Swaps in an antibody Fv against a DNA-binding helix-turn-helix protein, one variant at a time

The target is a DNA-binding helix-turn-helix protein, and the sequence here may be only one domain of it: MNRFRVRSGALEKIMQERFLSVLELSKISGLSRPSLYSIINEKVSYVRVANCKKLADALEVSVEDIFFIENDDR
The starting binder is an antibody Fv, with heavy chain (HC) and light chain (LC) residues numbered sequentially along each chain: VH: EVQLVESGGGLVQPGGSLRLSCAASGFTLSEYSMHWVRQAPGKGLEWVASINSDGDLTSYADSVKGRFTISADTSKNTAYLQMNSLRAEDTAVYYCARNDYWRYGGKLLIGMDYWGQGTLVTVSS VL: DIQMTQSPSSLSASVGDRVTITCRASQSISSYLAWYQQKPGKAPKLLIYSASSLASGVPSRFSGSRSGTDFTLTISSLQPEDFATYYCQQLFGAKFTFGQGTKVEIK

The two are predicted to dock like this:
């Protein structure tokens, strides 16, 4: 089972390039501010595919620009 | 009602300084990004500076970088533009504006929906 | 830096004409583009959010569209009150740049 992990610092760099606060990213992505802080601060090991897609779509980048896939043993 | 009121414009000599204010009412400043846009006489609109809603990012046009500083005071619901080392080419009407970010039916709405009336800055010997 | 190339610089048209104004972005900006109308001595007025969404109170003869990095403002039937200068602006990057403007004159 593929699991998505955030690339350290990637989201923050894109937010700086796009001039987005966490509040503004929440507005354009539809993700809650607590969810975004959990991703940015790496308080969760994995991010659900649907949320990865919401972020990538909102920022107009690929999922792989923000996340990488970490495969399960199976 | 949403309103933005600029003040602080005037006549200044080259090399001088001015501080412009943008007093906001009808909305909370920290919920929007705030922007300064200027227009020299007979010319088009030029973006000058921006501050994001959290106040932790600022951005400047190359023509003003290092000389101008945008800031916000959420307790006064007011944005500022500190202008140092002024030059003749900085002569313009200066507008402040907010940027409206929101989702409506899954669609992003983005644009500077409210502008102040402008304040004139004249830089002349 | 994202550059916005607006054309034409000016145009003259008769009442009732269909008018189009274009902006091209130097890179993808998604739909993060706004259109403004400015009359002499006045602040700009937002016409179009997000490339295509009509702002409140703006007449339905105004519309915006996007094809890739090309953006178009259309006035379907020009009215005398549409004499003004029009600007596009990108809001995608950290430098919120404008096109150079299009002055619309009524014959």
Structures and outcomes alike are computed: every verdict on binding below is a prediction drawn from scoring a modeled interface, not a measurement.

The first variant was HC N52S. N52 sat in CDR-H2 and packed against F19, a phenylalanine in one of the target's loops. Relative to the parent, here the starting design, the swap was predicted to be beneficial for binding, by a plain margin, so it was carried forward. S52 still packed on F19. Around it, HC S53 traded a hydrogen bond to the target's S21 for one to E24, HC D54 let go of S21, and HC L57 moved off Q16 and onto L20. My inference is that a smaller polar residue let the loop settle differently against F19.

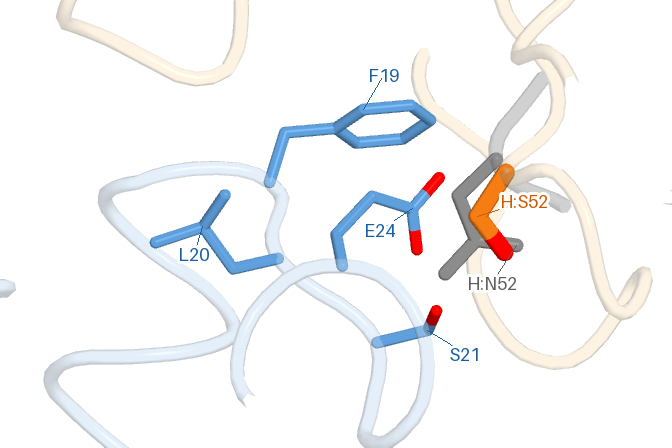
HC N52S in close-up, with the old side chain in gray, the new one in orange and target residues F19, L20, S21 and E24 in blue. The close-ups each come from a single predicted structure, whose polar contacts are dashed; the text counts only contacts that most of the models share.

Next came HC L57E, also in CDR-H2. In the parent, L57 packed on the target's F19 and L20, two hydrophobic loop residues. HC L57E against this target: predicted unfavorable, and by a large margin, so the parent stayed as it was. E57 kept F19 but lost L20. HC S53 and D54 both regained contact with S21, and LC Y32 picked up a hydrogen bond to the backbone of A58, yet none of that rescued the prediction. The likely reason is that a charged side chain is a poor partner for a greasy patch.

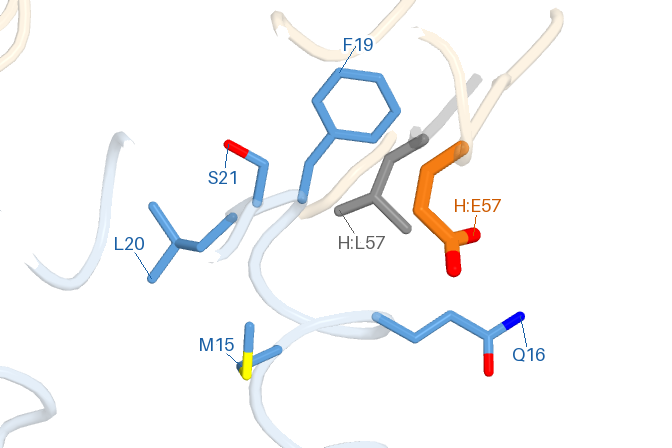
HC L57E in close-up, with target residues M15, Q16, F19, L20 and S21.

The following variant joined three heavy chain swaps, S30D + E31W + S50L. In the parent, S30 (CDR-H1) only grazed L23, E31 (CDR-H1) made a backbone hydrogen bond to K27, and S50 (CDR-H2) packed on F19. Basically, the trio was predicted to push binding sharply downward, and it was dropped. The model could not place any of the three new side chains with confidence, so there are no new contacts to discuss. Two of the swaps put much bulkier residues where smaller ones had been, which may have disturbed the fit, but nothing here says which swap did the damage.

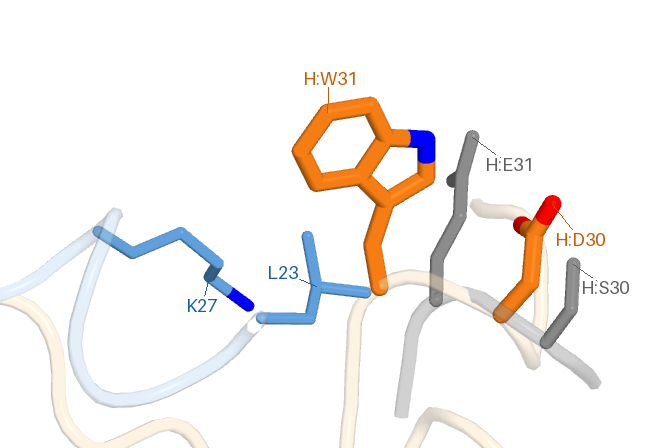
HC E31W and S30D in close-up, with target residues L23 and K27.

On the light chain, the next variant was G93S, in CDR-L3. G93 came only marginally close to E17 on a target helix. Consider it a swap that was predicted to leave binding alone; the parent was kept. S93 brushed both E17 and R18 without settling on either, and HC L57 gained packing on S21. A small polar side chain at the edge of the contact probably has too little to hold on to.

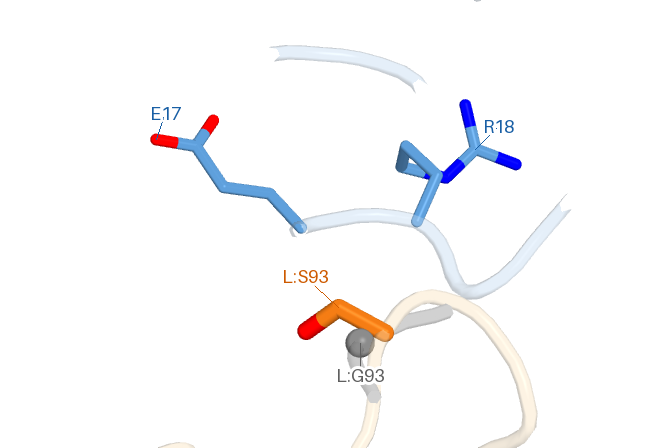
LC G93S in close-up, with target residues E17 and R18.

HC position 57 came up again with L57S. The parent's leucine was still packed on F19 and L20. With serine there, the binder was predicted to underperform the parent, plainly though not drastically, and the swap was not kept. S57 held on to F19 but gave up L20, while LC Y32 gained a hydrogen bond to the backbone of A58. Serine is small and polar, so it likely offers less hydrophobic surface to this pair than leucine does.

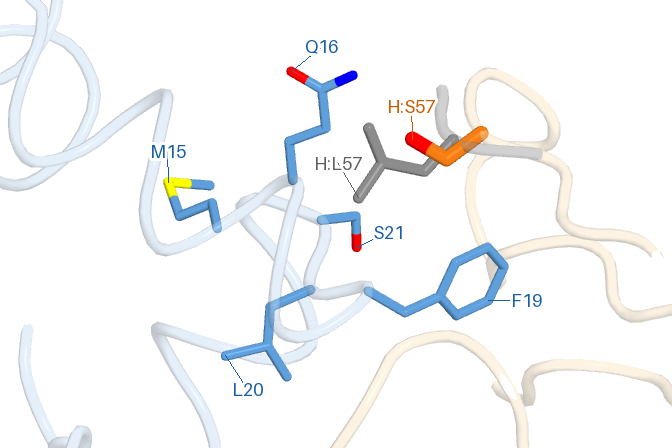
HC L57S in close-up, with target residues M15, Q16, F19, L20 and S21.

Another three-part variant followed: HC L57F + HC S59I + LC G93H. L57 packed on F19 and L20, S59 (CDR-H2) packed on F19, and G93 scarcely reached E17. Predicted binding after these swaps was on par with that of the parent, so they were not carried forward. F57 spread over M15, Q16, F19, L20 and S21, I59 stayed on F19, and H93 still only skirted E17. HC S53 gained a hydrogen bond to S21, but LC A94 lost its packing on F19. Gains and losses may have offset one another, and the separate effects can't be pulled apart.

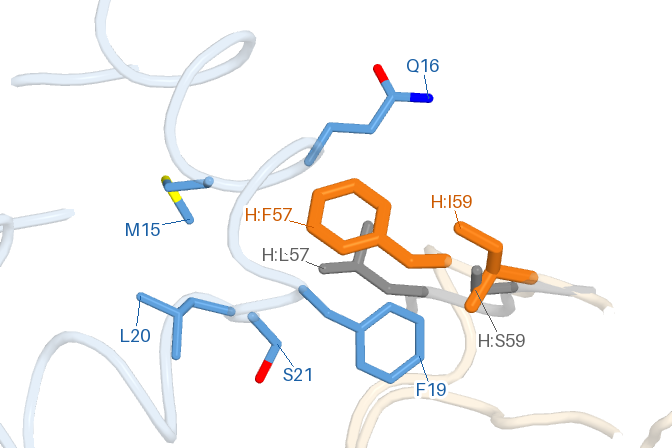
HC L57F and S59I in close-up, with target residues M15, Q16, F19, L20 and S21.

Then the variants moved to CDR-H3 with HC D100E. D100 had no steady contact with the target in the parent. The swap was likely neutral for binding the target, going by the prediction, and the parent carried on unchanged. E100, with one more carbon in its side chain and the same negative charge, just reached the positively charged K27. The charges are complementary, but so slight a touch would not be expected to add much.

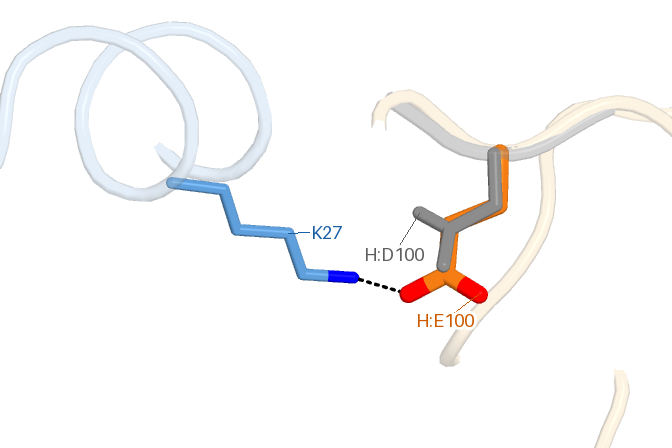
HC D100E in close-up, with target residue K27.

The same position was then given a hydrophobic residue, HC D100L. The starting point was the same aspartate, with no lasting contact to the target. HC D100L against this target: no predicted effect, and no change to the parent. L100 made no steady contact either. Changing an acid for a greasy side chain is a big chemical step, so its indifference suggests that this side chain isn't doing much at the interface.

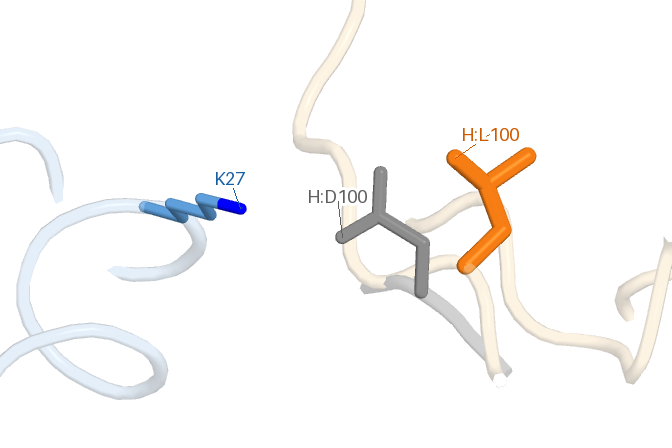
HC D100L in close-up, with target residue K27.

Back on the light chain, the next variant was F92L in CDR-L3. F92 packed on the target's R18 and also made a backbone hydrogen bond to it. Basically, the swap was predicted to push binding nowhere, and the parent kept its phenylalanine. L92 packed on R18 and kept the backbone hydrogen bond. An aromatic ring doesn't seem to be essential here, presumably because leucine still supplies a nonpolar surface of useful size.

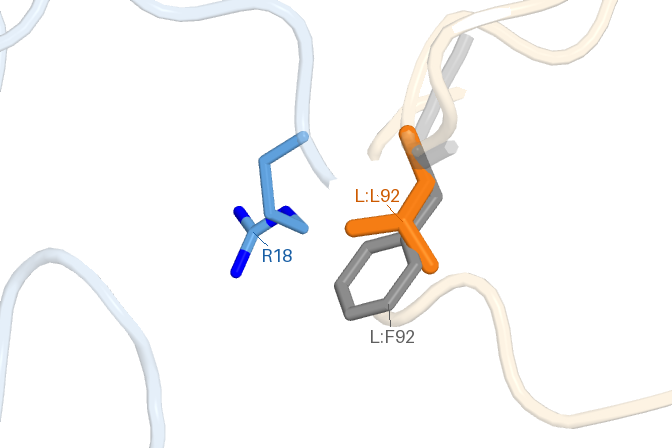
LC F92L in close-up, with target residue R18.

HC N99L, in CDR-H3, came next. N99 made no steady contact with the target. Consider this one a swap that was predicted to improve binding, by a plain margin; L99 became part of the parent. The new leucine didn't touch the target steadily either. The one change in the listed contacts was elsewhere, where HC S53 regained a hydrogen bond to S21 while keeping the one to E24. The contacts don't really explain the gain. Leucine may be helping the loop pack within the antibody itself, but that is a guess.

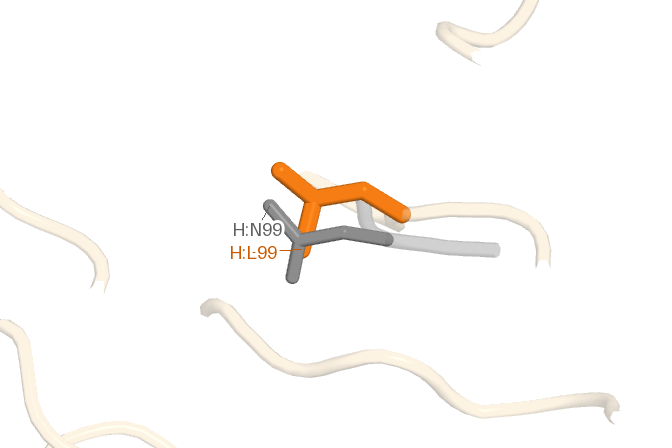
HC N99L in close-up, where no target residue is close enough to be drawn.

The next variant was HC S33P, in CDR-H1. S33 made only marginal contact with F19 and E24. With proline in place, the binder was predicted to perform like the parent, so serine stayed. P33 packed on E24, and LC Y32 gained a hydrogen bond to E60. Proline's side chain is nonpolar, so sitting against an acidic residue is probably worth little, and the extra hydrogen bond didn't shift the prediction noticeably.

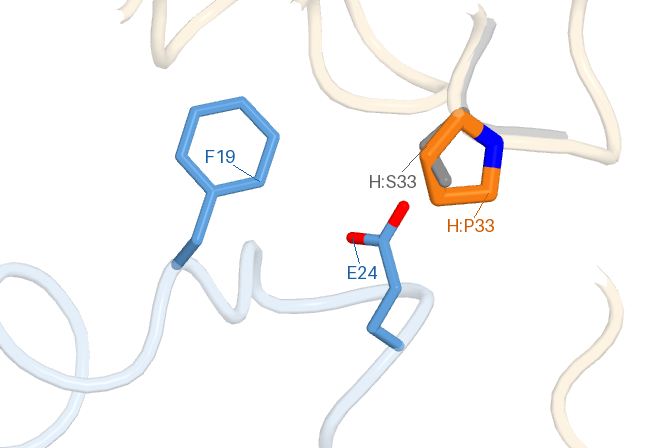
HC S33P in close-up, with target residues F19 and E24.

Three swaps then went in together: HC S53A + HC D54N + LC F96L. S53 hydrogen-bonded to S21 and E24 through its side chain and to E24 through its backbone as well. D54 lay near S21 and V22 without firm contact, and F96 (CDR-L3) packed on F19. Predicted binding after these swaps was far worse than that of the parent, and all three were left behind. A53 kept the backbone hydrogen bond and packed on L23, but alanine has no polar group in its side chain, so both side-chain hydrogen bonds were gone. N54 made only passing contact with S21 and Y37, and L96 lost F19 altogether. Those losses fit the direction of the result, though the variant can't say how much each one cost.

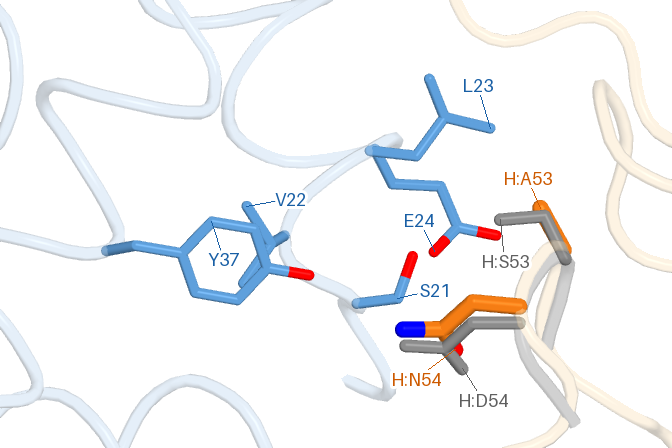
HC S53A and D54N in close-up, with target residues S21, V22, L23, E24 and Y37.

Another trio followed, HC E31V + HC S52T + LC F92H. E31 made its backbone hydrogen bond to K27, S52 packed on F19, and F92 packed on R18 with a backbone hydrogen bond to the same residue. Relative to the parent, this combination was predicted to be strongly detrimental to binding, and it went no further. Oddly, the contacts all survived: V31 and H92 kept theirs, and T52 even added S21 to F19. So the contact list doesn't account for the drop. Losing the negative charge of E31 near the positive K27 could be part of it, but the three swaps were never separated.

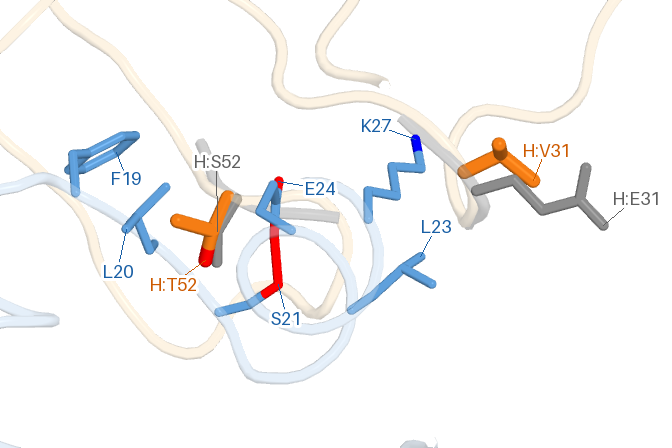
HC S52T and E31V in close-up, with target residues F19, L20, S21, L23, E24 and K27.

LC position 93 was revisited with G93R. As before, the glycine made only faint contact with E17. LC G93R against this target: no predicted effect, and the glycine remained. R93 grazed E17 and R18, and the neighboring A94 lost its backbone-to-backbone hydrogen bond with E17. Arginine could attract E17 but repel R18, which would fit a result with no clear direction.

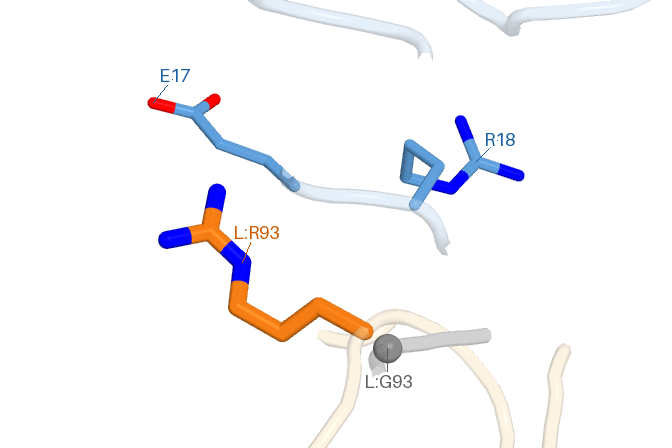
LC G93R in close-up, with target residues E17 and R18.

The next variant combined HC L29I + HC Y101R + LC S30L. L29 (CDR-H1) had no steady contact with the target. Y101 (CDR-H3) packed on L20, E24, K27 and I28, and S30 (CDR-L1) hydrogen-bonded to E60. Basically, the combination was predicted to push binding upward, by a plain margin, and all three swaps joined the parent. I29 still made no steady contact, R101 packed on L20 and I28 only, and L30 packed on E60. Nearby, HC R103 gained a hydrogen bond to the backbone of A58 and LC Y32 gained one to E60, while HC S53 lost its side-chain bond to E24 and LC F92 lost its backbone bond to R18. The new polar contacts around A58 and E60 may outweigh what was lost, but no single swap can claim the credit.

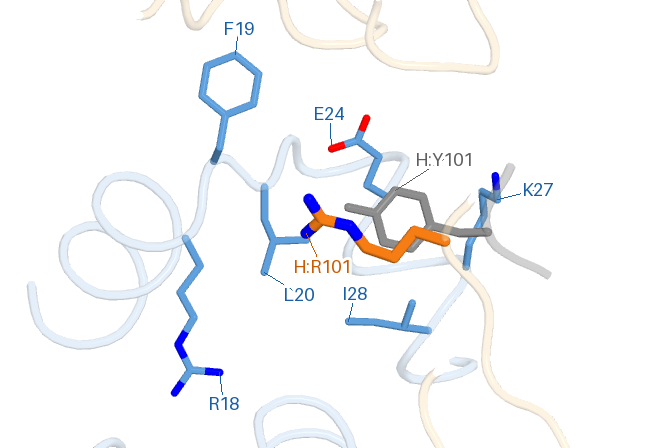
HC Y101R in close-up, with target residues R18, F19, L20, E24, K27 and I28.

HC position 50 was then tested alone with S50V. S50 packed on F19 from CDR-H2. Consider this a swap that was predicted to worsen binding, plainly but not severely; serine stayed. V50 still packed on F19, and HC R101 even formed a salt bridge with E24, but HC L57 lost its packing on L20. The extra bulk of valine may have cost the neighboring leucine some of its fit.

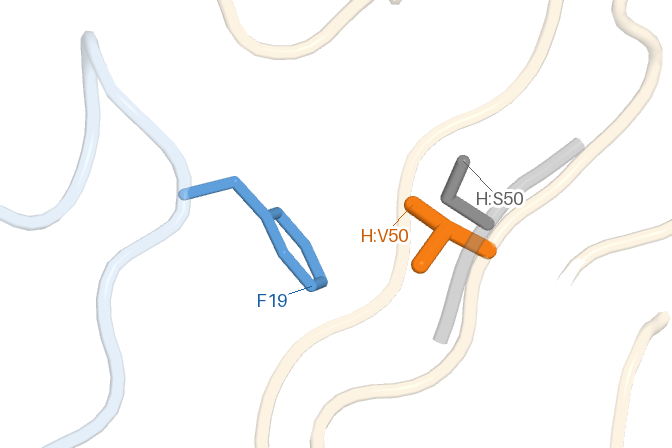
HC S50V in close-up, with target residue F19.

The same serine, with the same packing on F19, was also swapped for a large aromatic in HC S50W. With tryptophan there, the binder was predicted to underperform the parent by a wide margin, and the swap was rejected. The model found no reliable placement for W50. Tryptophan is far larger than serine, so the simplest reading is that there isn't room for it.

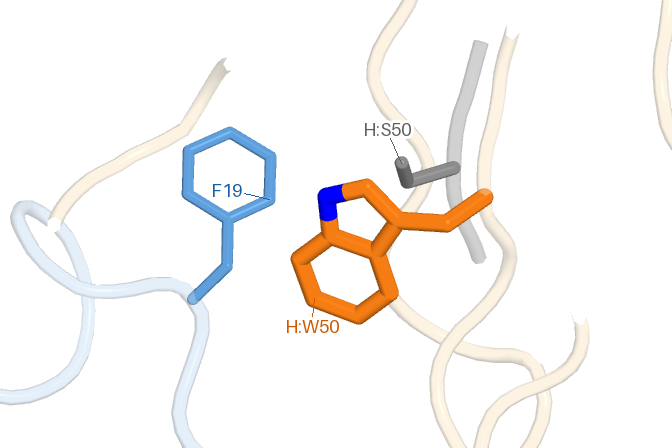
HC S50W in close-up, with target residue F19.

That leaves the parent from the L29I + Y101R + S30L variant as the best design overall, carrying HC L29I, N52S, N99L and Y101R plus LC S30L. It was predicted to bind far better than the starting design, with moderate confidence in the modeled interface. The full sequence is: VH: EVQLVESGGGLVQPGGSLRLSCAASGFTISEYSMHWVRQAPGKGLEWVASISSDGDLTSYADSVKGRFTISADTSKNTAYLQMNSLRAEDTAVYYCARLDRWRYGGKLLIGMDYWGQGTLVTVSS VL: DIQMTQSPSSLSASVGDRVTITCRASQSILSYLAWYQQKPGKAPKLLIYSASSLASGVPSRFSGSRSGTDFTLTISSLQPEDFATYYCQQLFGAKFTFGQGTKVEIK

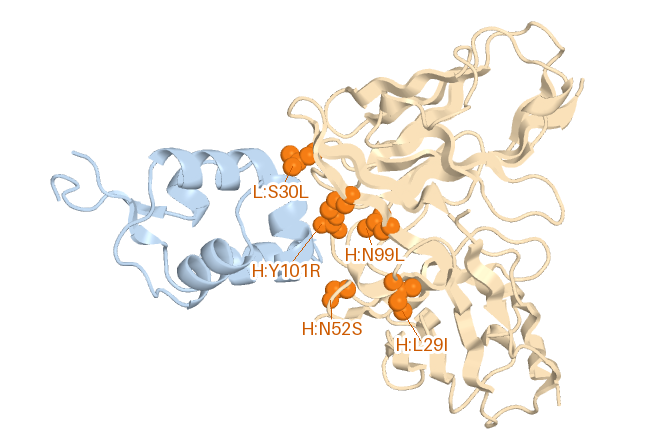
The whole final complex, with the target in pale blue, the binder in pale orange and the side chains that differ from the start as orange spheres.

So what does this target want from a binder, as far as the predictions go? The center of the interface is the hydrophobic pair F19 and L20, and HC 57 is the clearest position facing it. The predictions favor a sizeable nonpolar side chain there. Leucine did well, phenylalanine held level as part of a trio, serine was worse and glutamate much worse. Right beside it, HC 50 should stay small: valine hurt, tryptophan hurt far more, and leucine appeared only in a losing trio. At HC 52, serine was favored over asparagine, while threonine was tried only in a trio that failed.

Around that patch, polar side chains look useful. HC S53 and D54 sit by S21, and S53's backbone often reached E24. I'd keep both, though the only evidence against changing them comes from a variant that also altered LC F96, which packs on F19 and is worth keeping for the same tentative reason. HC E31 is similar: both replacements, tryptophan and valine, came in losing trios, so leaving the acid near K27 is the cautious choice.

At the other edge, the final model has HC R103 in a salt bridge with E60 and hydrogen bonds to the backbones of I28, D57 and A58, with LC Y32 also hydrogen-bonding to E60. A positive or hydrogen-bonding side chain suits that acidic corner, although neither residue was ever varied. HC R101 and LC L30 are favored only as a package with HC I29.

Some positions offer freedom instead. HC 100 and LC 93 tolerated very different side chains with little predicted change, and LC 92 accepted leucine in place of phenylalanine. HC 99 favored leucine without touching the target, a reminder that a helpful swap need not sit at the contact. The main things to avoid are charge or lost bulk at HC 57 and added bulk at HC 50.